Researcher: The target is the molybdopterin synthase sulfur carrier subunit from unclassified Candidatus Bathyarchaeota: MKTKARYFAAVREITGKQEETFEVPDKTTVKDLLLILSDKYGQSLRDYIFISGAEEPVSHLNFLLDGNNVSLMNGMKTALYEGCTFAIIPPVGGGSAE

The starting nanobody, numbered sequentially like the target, is: QVQLVESGGGPVEAGGSLRLSCAASGRTSRISLMAWFRQAPGKEREFLSVLYRAIGMTSIADSVKGRFTMSRDPAKITVYLQMNGLKPEDTAVYYCAANTSRTGDISPDSDYFDDWGQGTQVTVSS

Folding the sequences together gives this model.
Amino acid sequence: MKTKARYFAAVREITGKQEETFEVPDKTTVKDLLLILSDKYGQSLRDYIFISGAEEPVSHLNFLLDGNNVSLMNGMKTALYEGCTFAIIPPVGGGSAE
Amino acid sequence: QVQLVESGGGPVEAGGSLRLSCAASGRTSRISLMAWFRQAPGKEREFLSVLYRAIGMTSIADSVKGRFTMSRDPAKITVYLQMNGLKPEDTAVYYCAANTSRTGDISPDSDYFDDWGQGTQVTVSS
């Protein structure tokens, strides 16, 4: 299935992209996608997203699926779907976010 | 760089089975995707299956779904393609490929694979 990720603030700086398309297996979850992204972009992204030594994301990041916070869905186990847009929303650090 | 070596090809009768192997060496920690492709004479390369290493999941092309299965050895950088119910139209060179690049999309498209094996011939007789 095809999905899109959108990157903001520090995540945009780490990836060097505003957005990216992924073709991923059916039943891929939000956690699976975060692991795929961390594998692609390496330690810089992994250290930004996950609690040190864990596969659990840090609490100050928000993850949206078509604008809906996944914390109100099934959290990290929320399944992606065809054509969805996934966003990683860091806290606004002043200056560059809109 | 990653070096990929395919094995397990050869002649087989229609309806038969083969198991292909692909062993990776070199900078294998950077492999994001491993995939199987095939190319029949005079045709373009055809995607067969892909492994997403970060999550241990696989996808398989609809054209071979139900007949071909991709798997891996979790203790080694080795992937397998189990091919059942082989037909003469499955005759091709079968390639293993790997994607280690940060610059492209994550996709099973052949353009996104940086490293390729030399291929192994599968010949299915009727």
């Amino acid at each position: 299935m095809k999905t899109k990720a959108r990157y903001f603030a520090a995540v945009r700086e780490i990836t060097g992209k505003q957005e990216e398309t992924f073709e991923v297996p059916d039943k891929t979850t939000v956690k699976d996608l975060l692991l795929i992204l961390s594998d692609k972009y390496g330690q810089s992204l992994r250290d930004y997203i996950f609690i040190s030594g864990a596969e659990e994301p840090v609490s100050h990041l928000n993850f949206l699926l078509d604008g809906n916070n996944v914390s109100l869905m099934n959290g990290m186990k929320t399944a992606l779907y065809e054509g969805c847009t996934f966003a990683i929303i860091p806290p606004v650090g002043g200056g560059s976010a809109e | 760089q990653v070096q990929l070596v395919e094995s397990g090809g050869g002649p087989v009768e229609a309806g038969g089975s083969l198991r292909l192997s692909c062993a990776a060496s070199g900078r294998t920690s950077r492999i994001s995707l491993m995939a199987w492709f095939r190319q029949a004479p005079g045709k373009e390369r055809e995607f067969l299956s892909v492994l997403y290493r970060a999550i241990g999941m696989t996808s398989i092309a609809d054209s071979v779904k139900g007949r071909f299965t991709m798997s891996r050895d979790p203790a080694k950088i080795t992937v397998y393609l189990q091919m059942n119910g082989l037909k003469p139209e499955d005759t091709a060179v079968y390639y293993c490929a790997a994607n280690t690049s940060r610059t492209g999309d994550i996709s099973p498209d052949s353009d996104y694979f940086d490293d390729w094996g030399q291929g192994t011939q599968v010949t299915v007789s009727s």

Modeller: All structures and binding effects here are computed predictions, not measurements.

Researcher: Does S32H+Y52W+R102K+D111E do anything to binding?

Modeller: Yes, it strengthens predicted binding and becomes our template. H32 keeps the hydrogen bond to target D39 and adds packing against D39 and K40. The larger W52 ring keeps its bond to the target's E23 backbone and reaches I36. K102 loses target Y41, while E111 makes no lasting contact. The added packing plausibly helps, though no mutation is isolated.

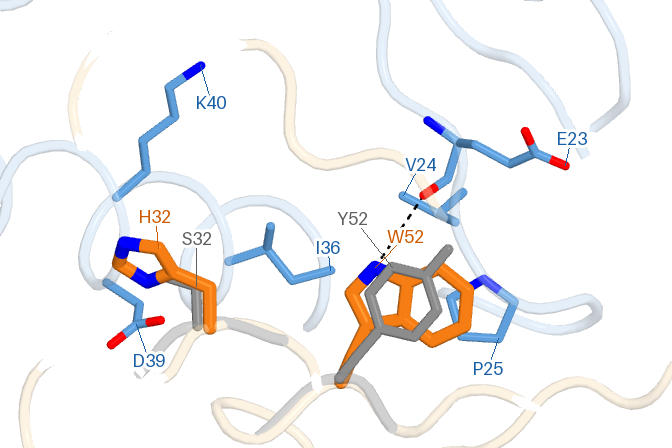
Y52W and S32H, old side chains gray and new orange, with target E23, I36, D39 and K40 in blue. Throughout, dashed lines are the polar contacts of just the one model drawn; the description keeps to bonds found in a majority of the models.

Researcher: Assess whether W52D+I106P damages binding.

Modeller: It does; predicted binding suffers badly, and no reliable pose emerges. Aspartate replaces a ring covering target V24, P25 and I36 with a charge, while proline constrains the binder loop beside target K40. Either could be responsible.

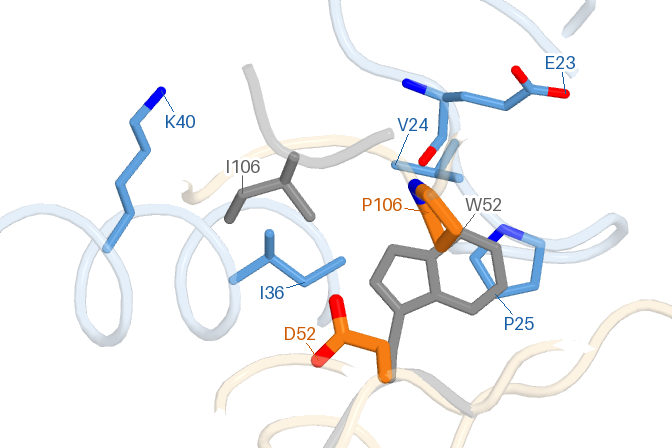
W52D and I106P overlaid on the template pose, near target P25, I36 and K40.

Researcher: Quick check on I55A+D105Y+I106K+P108A: gain, loss, or wash?

Modeller: A large predicted loss, without a dependable pose. Among these changes, alanine probably cannot fill the space I55 occupies against target P25, D32, L35 and I36.

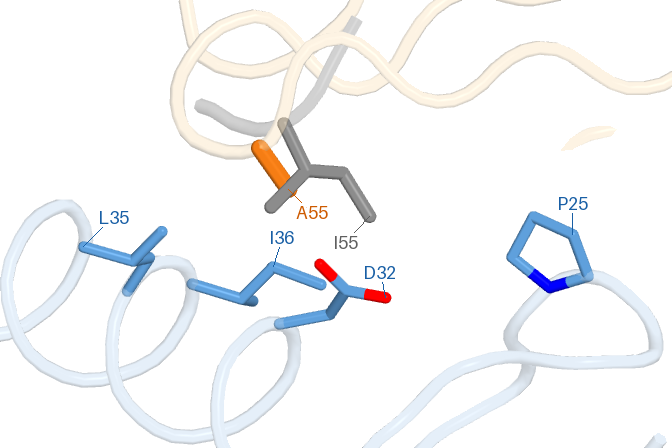
I55A with target P25, D32, L35 and I36.

Researcher: Does A54H+M57E+G104Y+P108N sacrifice binding strength?

Modeller: Yes, much of the predicted strength goes, and the binder's placement is uncertain. Histidine may crowd the target helix where A54 fits, and glutamate may be repelled by target D32.

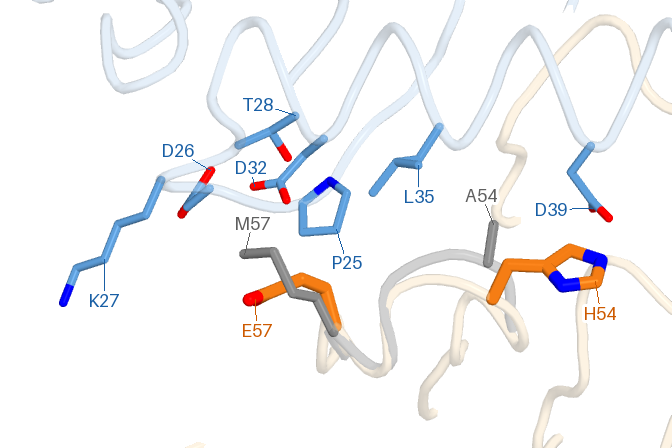
A54H and M57E overlaid on the template pose, near target P25, D32 and D39.

Researcher: Which direction does affinity move with I55L+I106T?

Modeller: Sharply downward in the prediction, with no settled pose. Leucine moves a branch point against the target helix, and threonine is smaller and more polar beside target K40. Shape may matter as much as hydrophobicity.

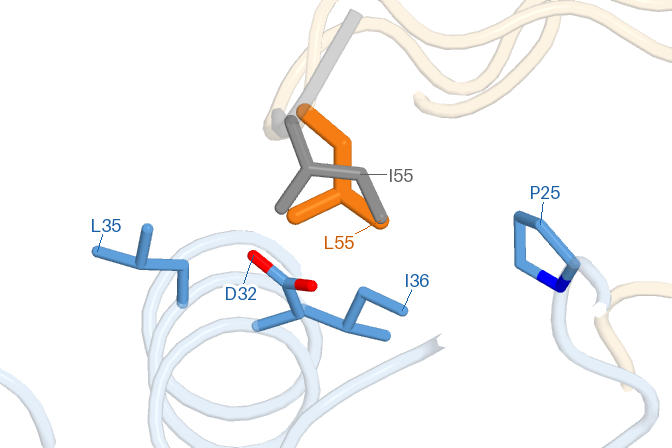
I55L with target P25, D32, L35 and I36.

Researcher: G104Y+I106L: good idea or bad idea for binding?

Modeller: Bad idea; predicted binding drops. Y104 rests against target K40 but loses glycine's backbone hydrogen bond to it, and L106 only grazes target T21 and E23. Binder W52 and R53 also lose their bonds to target E23 and D39, suggesting the disturbance spreads.

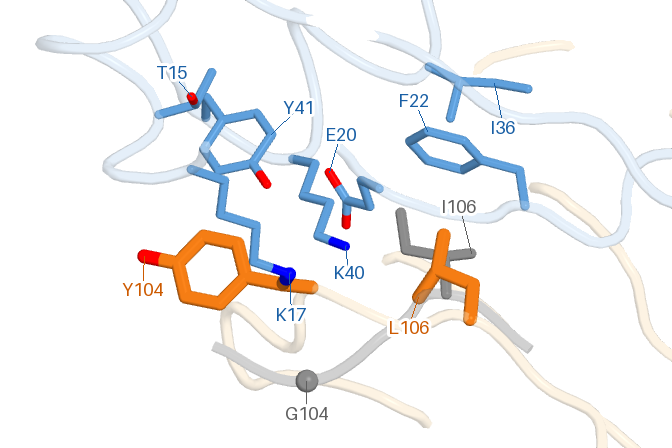
G104Y and I106L with target F22, I36 and K40.

Researcher: Does W52D+I55S+G104Y+I106Y affect binding at all?

Modeller: Yes, it greatly weakens predicted binding and leaves no trustworthy pose. Small polar residues replace two CDR2 side chains covering target P25 and I36, while the tyrosines may crowd CDR3.

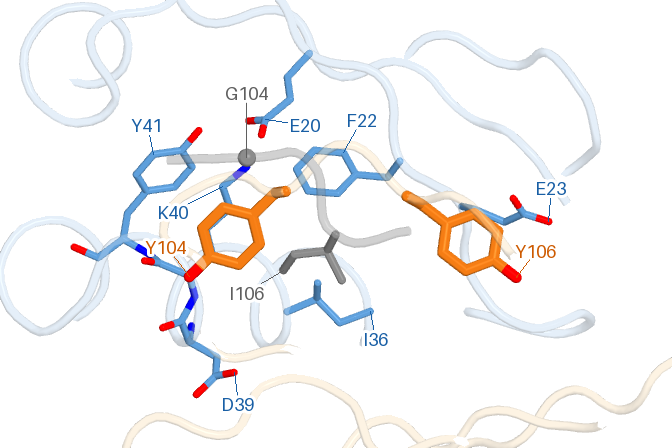
G104Y and I106Y overlaid on the template pose, near target F22, I36 and K40.

Researcher: Assess whether M57R+S107T harms binding.

Modeller: It doesn't; predicted binding is stable, and the template stays. R57 retains methionine's contact with target P25, adding a salt bridge to D32 and a hydrogen bond to the K27 backbone. T107, like serine, only brushes target E23. The contacts don't explain the lack of gain.

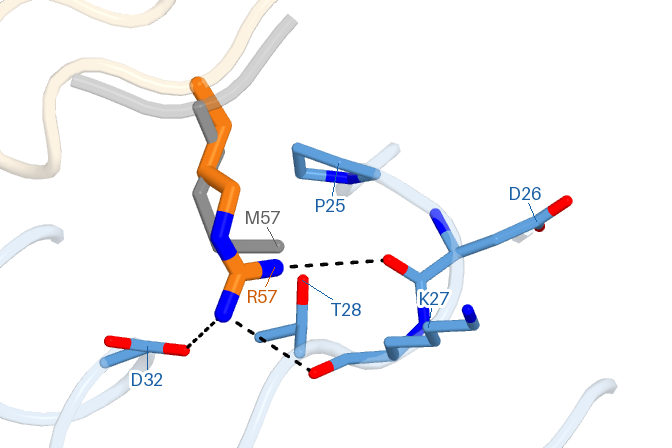
M57R with target P25, K27 and D32.

Researcher: M57R+D105G: gain, loss, or wash?

Modeller: A predicted wash, so neither is kept. R57 again pairs with target D32, glycine removes an acid near target E20, and binder S107 bonds to target E23. Glycine's flexibility might offset those benefits.

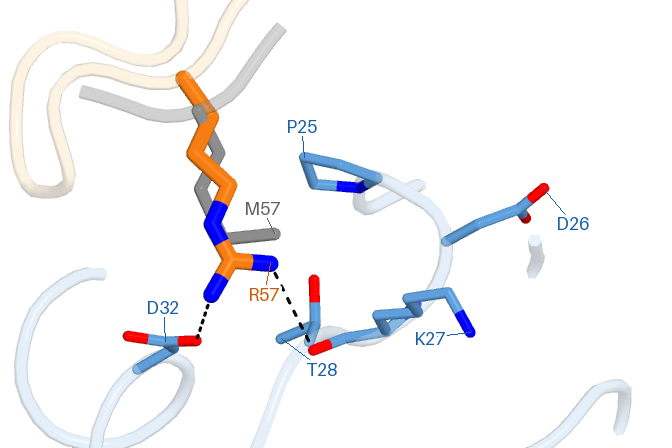
M57R with target P25, D26 and D32.

Researcher: Does R53K+M57R+S107V+F113Y sacrifice binding strength?

Modeller: No, predicted strength improves, making this the template. V107 packs against target E23 and bonds to it through its own backbone, where serine hardly made contact. K53 preserves the salt bridge to target D39, R57 adds a bond to the target's D26 backbone, and Y113 has no stable contact.

CDR3 also changes partners: G104 and I106 release target K40, D105 pairs with it, and K102 reaches target K17 and Y41. Since earlier M57R designs are neutral, V107 is a plausible but unproven contributor.

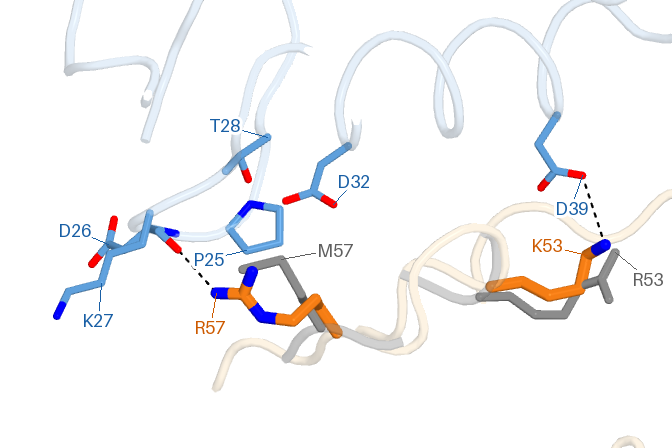
M57R and R53K with target P25, D26 and D39.

Researcher: Which way does affinity move with A54L+D105K+V107S+P108V?

Modeller: Far downward, as modelled, and the pose shifts. L54 additionally reaches target L35, but binder positions 52, 107 and 108 all let go of target E23. New contacts with it from binder residues 104 to 106 apparently cannot compensate.

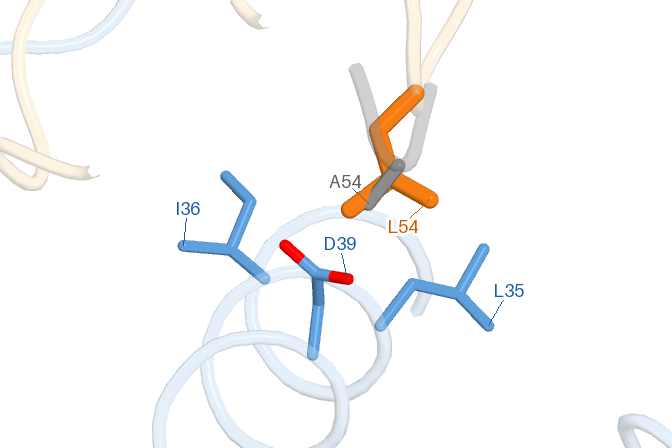
A54L with target L35, I36 and D39.

Researcher: Is I55R+R57K+I106L+V107E a good or bad idea?

Modeller: Bad; predicted binding drops steeply, with no convincing pose. Arginine brings charge into I55's largely hydrophobic site, and glutamate replaces valine beside the target's acidic E23. Both are plausible liabilities.

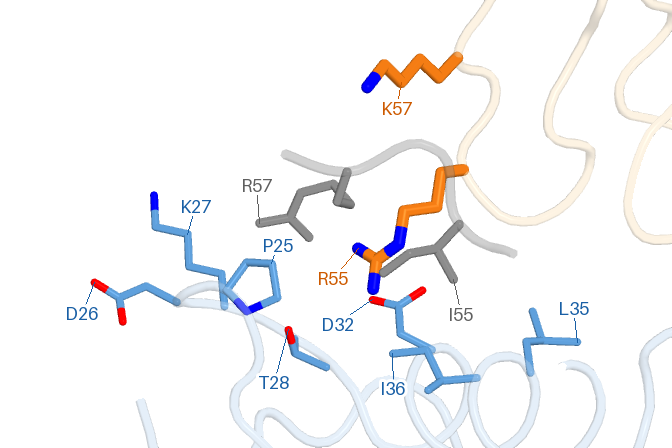
I55R and R57K with target P25, D32, L35 and I36.

Researcher: Does H32Y+W52D+R57H+I106N change binding?

Modeller: Yes, predicted binding is much weaker, and the pose is unresolved. Losing tryptophan's cover over target P25 and I36 is again a suspect, although W52D is not tested alone.

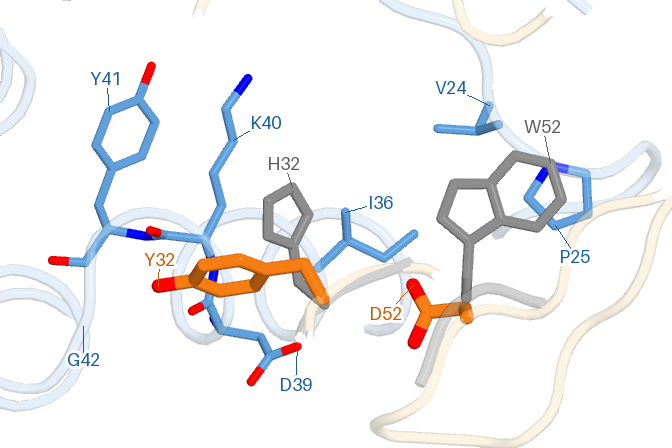
H32Y and W52D overlaid on the template pose, near target P25, I36 and K40.

Researcher: Assess whether T103E+P108S damages binding.

Modeller: It doesn't; predicted binding improves, and this becomes the template. Threonine only skims target K40, whereas E103 forms a salt bridge with target K17. S108 gives up proline's packing against target E23, and binder D105 leaves both the repulsive E20 and attractive K40 of the target. The new charge pair may drive the gain, but the mutations come together.

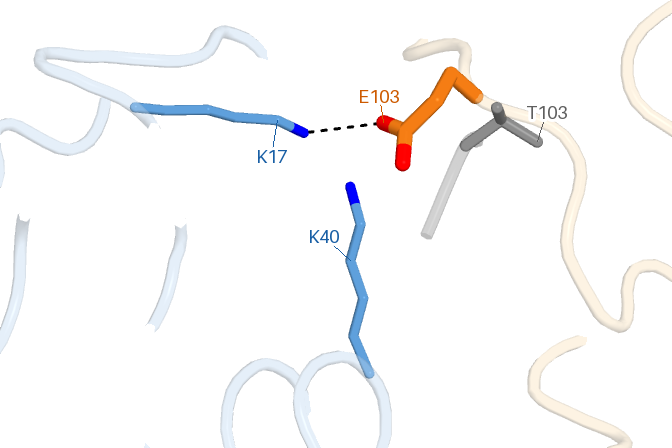
T103E with target K17 and K40.

Researcher: Quick check on S29D+D105G: gain, loss, or wash?

Modeller: A wash in the prediction; the template stands. Binder position 29 has no lasting contact either way. G105 loses aspartate's packing against target F22 and the backbone bond with target E23, suggesting these are dispensable here.

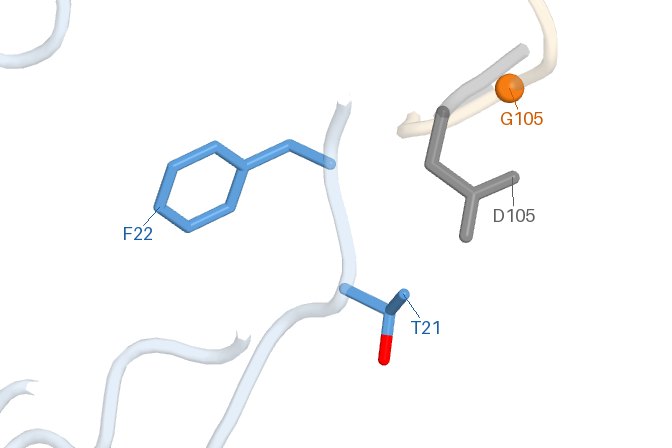
D105G with target T21 and F22.

Researcher: Does H32F+K53R+R57H+D105G cost binding strength?

Modeller: Yes, predicted strength falls. F32 lies against target F22 and I36 but cannot make histidine's hydrogen bond to D39. H57 loses the salt bridge to target D32, while R53 keeps the one to D39. G105 makes only glancing contacts, and binder W52 and I55 lose some helix packing. The lost polar bonds at 32 and 57 may contribute.

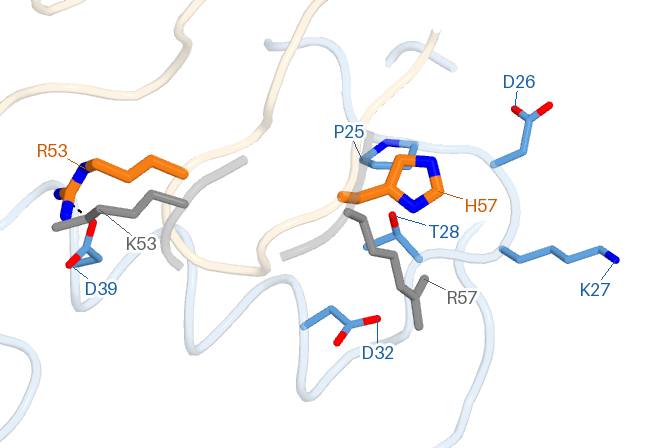
R57H and K53R with target P25, D32 and D39.

Researcher: Where does affinity go with A54G+R57G?

Modeller: Downward, by prediction. G54 gains a backbone bond to target D39 but loses alanine's packing against I36 and D39. G57 scarcely reaches target P25 and cannot pair with D32. Removing both side chains probably leaves CDR2 looser.

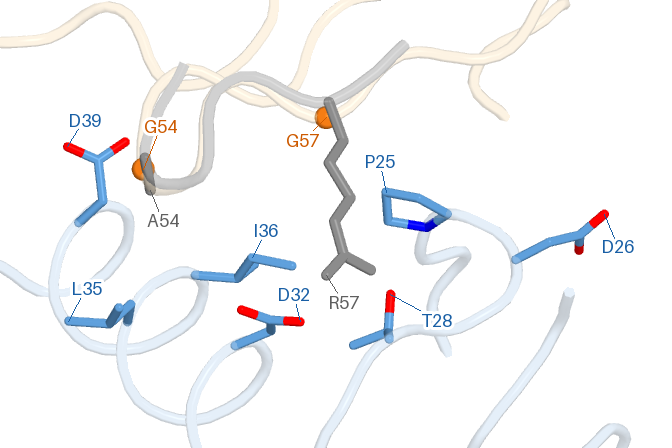
R57G and A54G with target P25, D32, I36 and D39.

Researcher: H32S+W52Y+K53R+K102R: good idea or bad?

Modeller: Bad; predicted binding drops heavily with these starting residues restored. S32 only grazes target D39, Y52 keeps its hydrogen bond but loses packing against target E23 and I36, and R53 disengages. R102 takes over the salt bridge to target D39, apparently not enough. This supports the value of H32 and W52 without separating them.

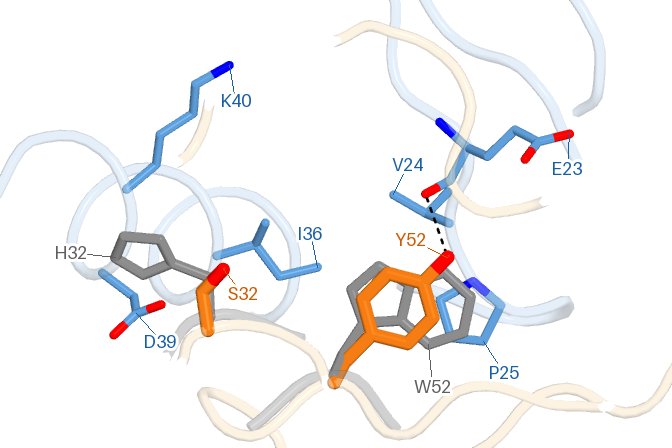
W52Y and H32S with target E23, I36, D39 and K40.

Researcher: Does I31G+I55F+R57P+S108F do anything to binding?

Modeller: Yes, it severely weakens predicted binding, leaving no credible pose. Phenylalanine may be too bulky for I55's site, while proline removes the charge facing target D32 and could distort CDR2. Binder positions 31 and 108 have little contact to lose.

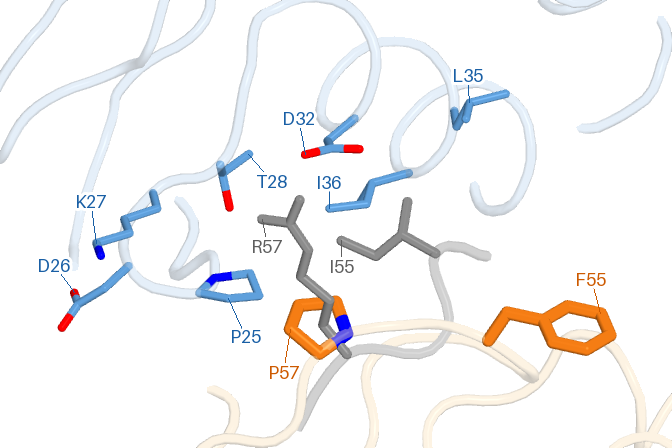
I55F and R57P overlaid on the template pose, near target P25, D32 and I36.

Researcher: Which design is best overall?

Modeller: The one carrying S32H+Y52W+R53K+M57R+R102K+T103E+S107V+P108S+D111E+F113Y. It is predicted to bind far better than the start, with moderate confidence in its interface: QVQLVESGGGPVEAGGSLRLSCAASGRTSRIHLMAWFRQAPGKEREFLSVLWKAIGRTSIADSVKGRFTMSRDPAKITVYLQMNGLKPEDTAVYYCAANTSKEGDIVSDSEYYDDWGQGTQVTVSS

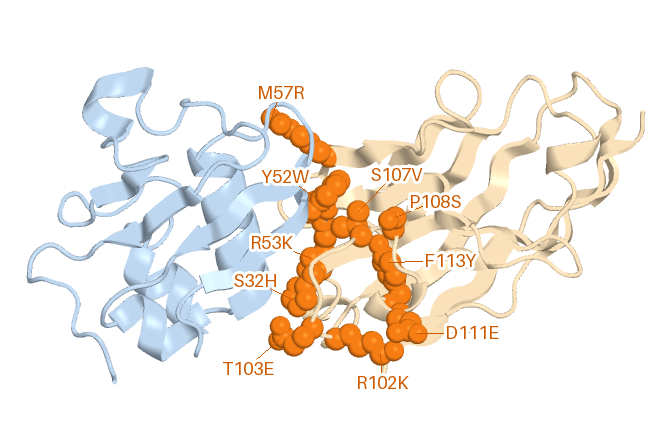
The final complex, target pale blue and binder pale orange, with side chains that differ from the start as orange spheres.

Researcher: What does this target want from a binder?

Modeller: The predictions favor a close hydrophobic fit around target P25, L35 and I36: a large aromatic at binder position 52, a small alanine at 54 and isoleucine at 55. Around that core, they favor complementary polar groups, with H32 and K53 facing target D39, R57 facing target D32, and E103 facing target K17. Binder W52 and V107 hold the target strand at E23 through packing and hydrogen bonds.

They disfavor charge at binder positions 52 or 55, stripping 54 and 57 to glycine, and probably acids facing target D32 or E23. Every design replacing I55 or I106 fares worse, so both are best retained, although the final contacts don't explain I106's role. Since all mutations come in groups, these preferences remain inferences.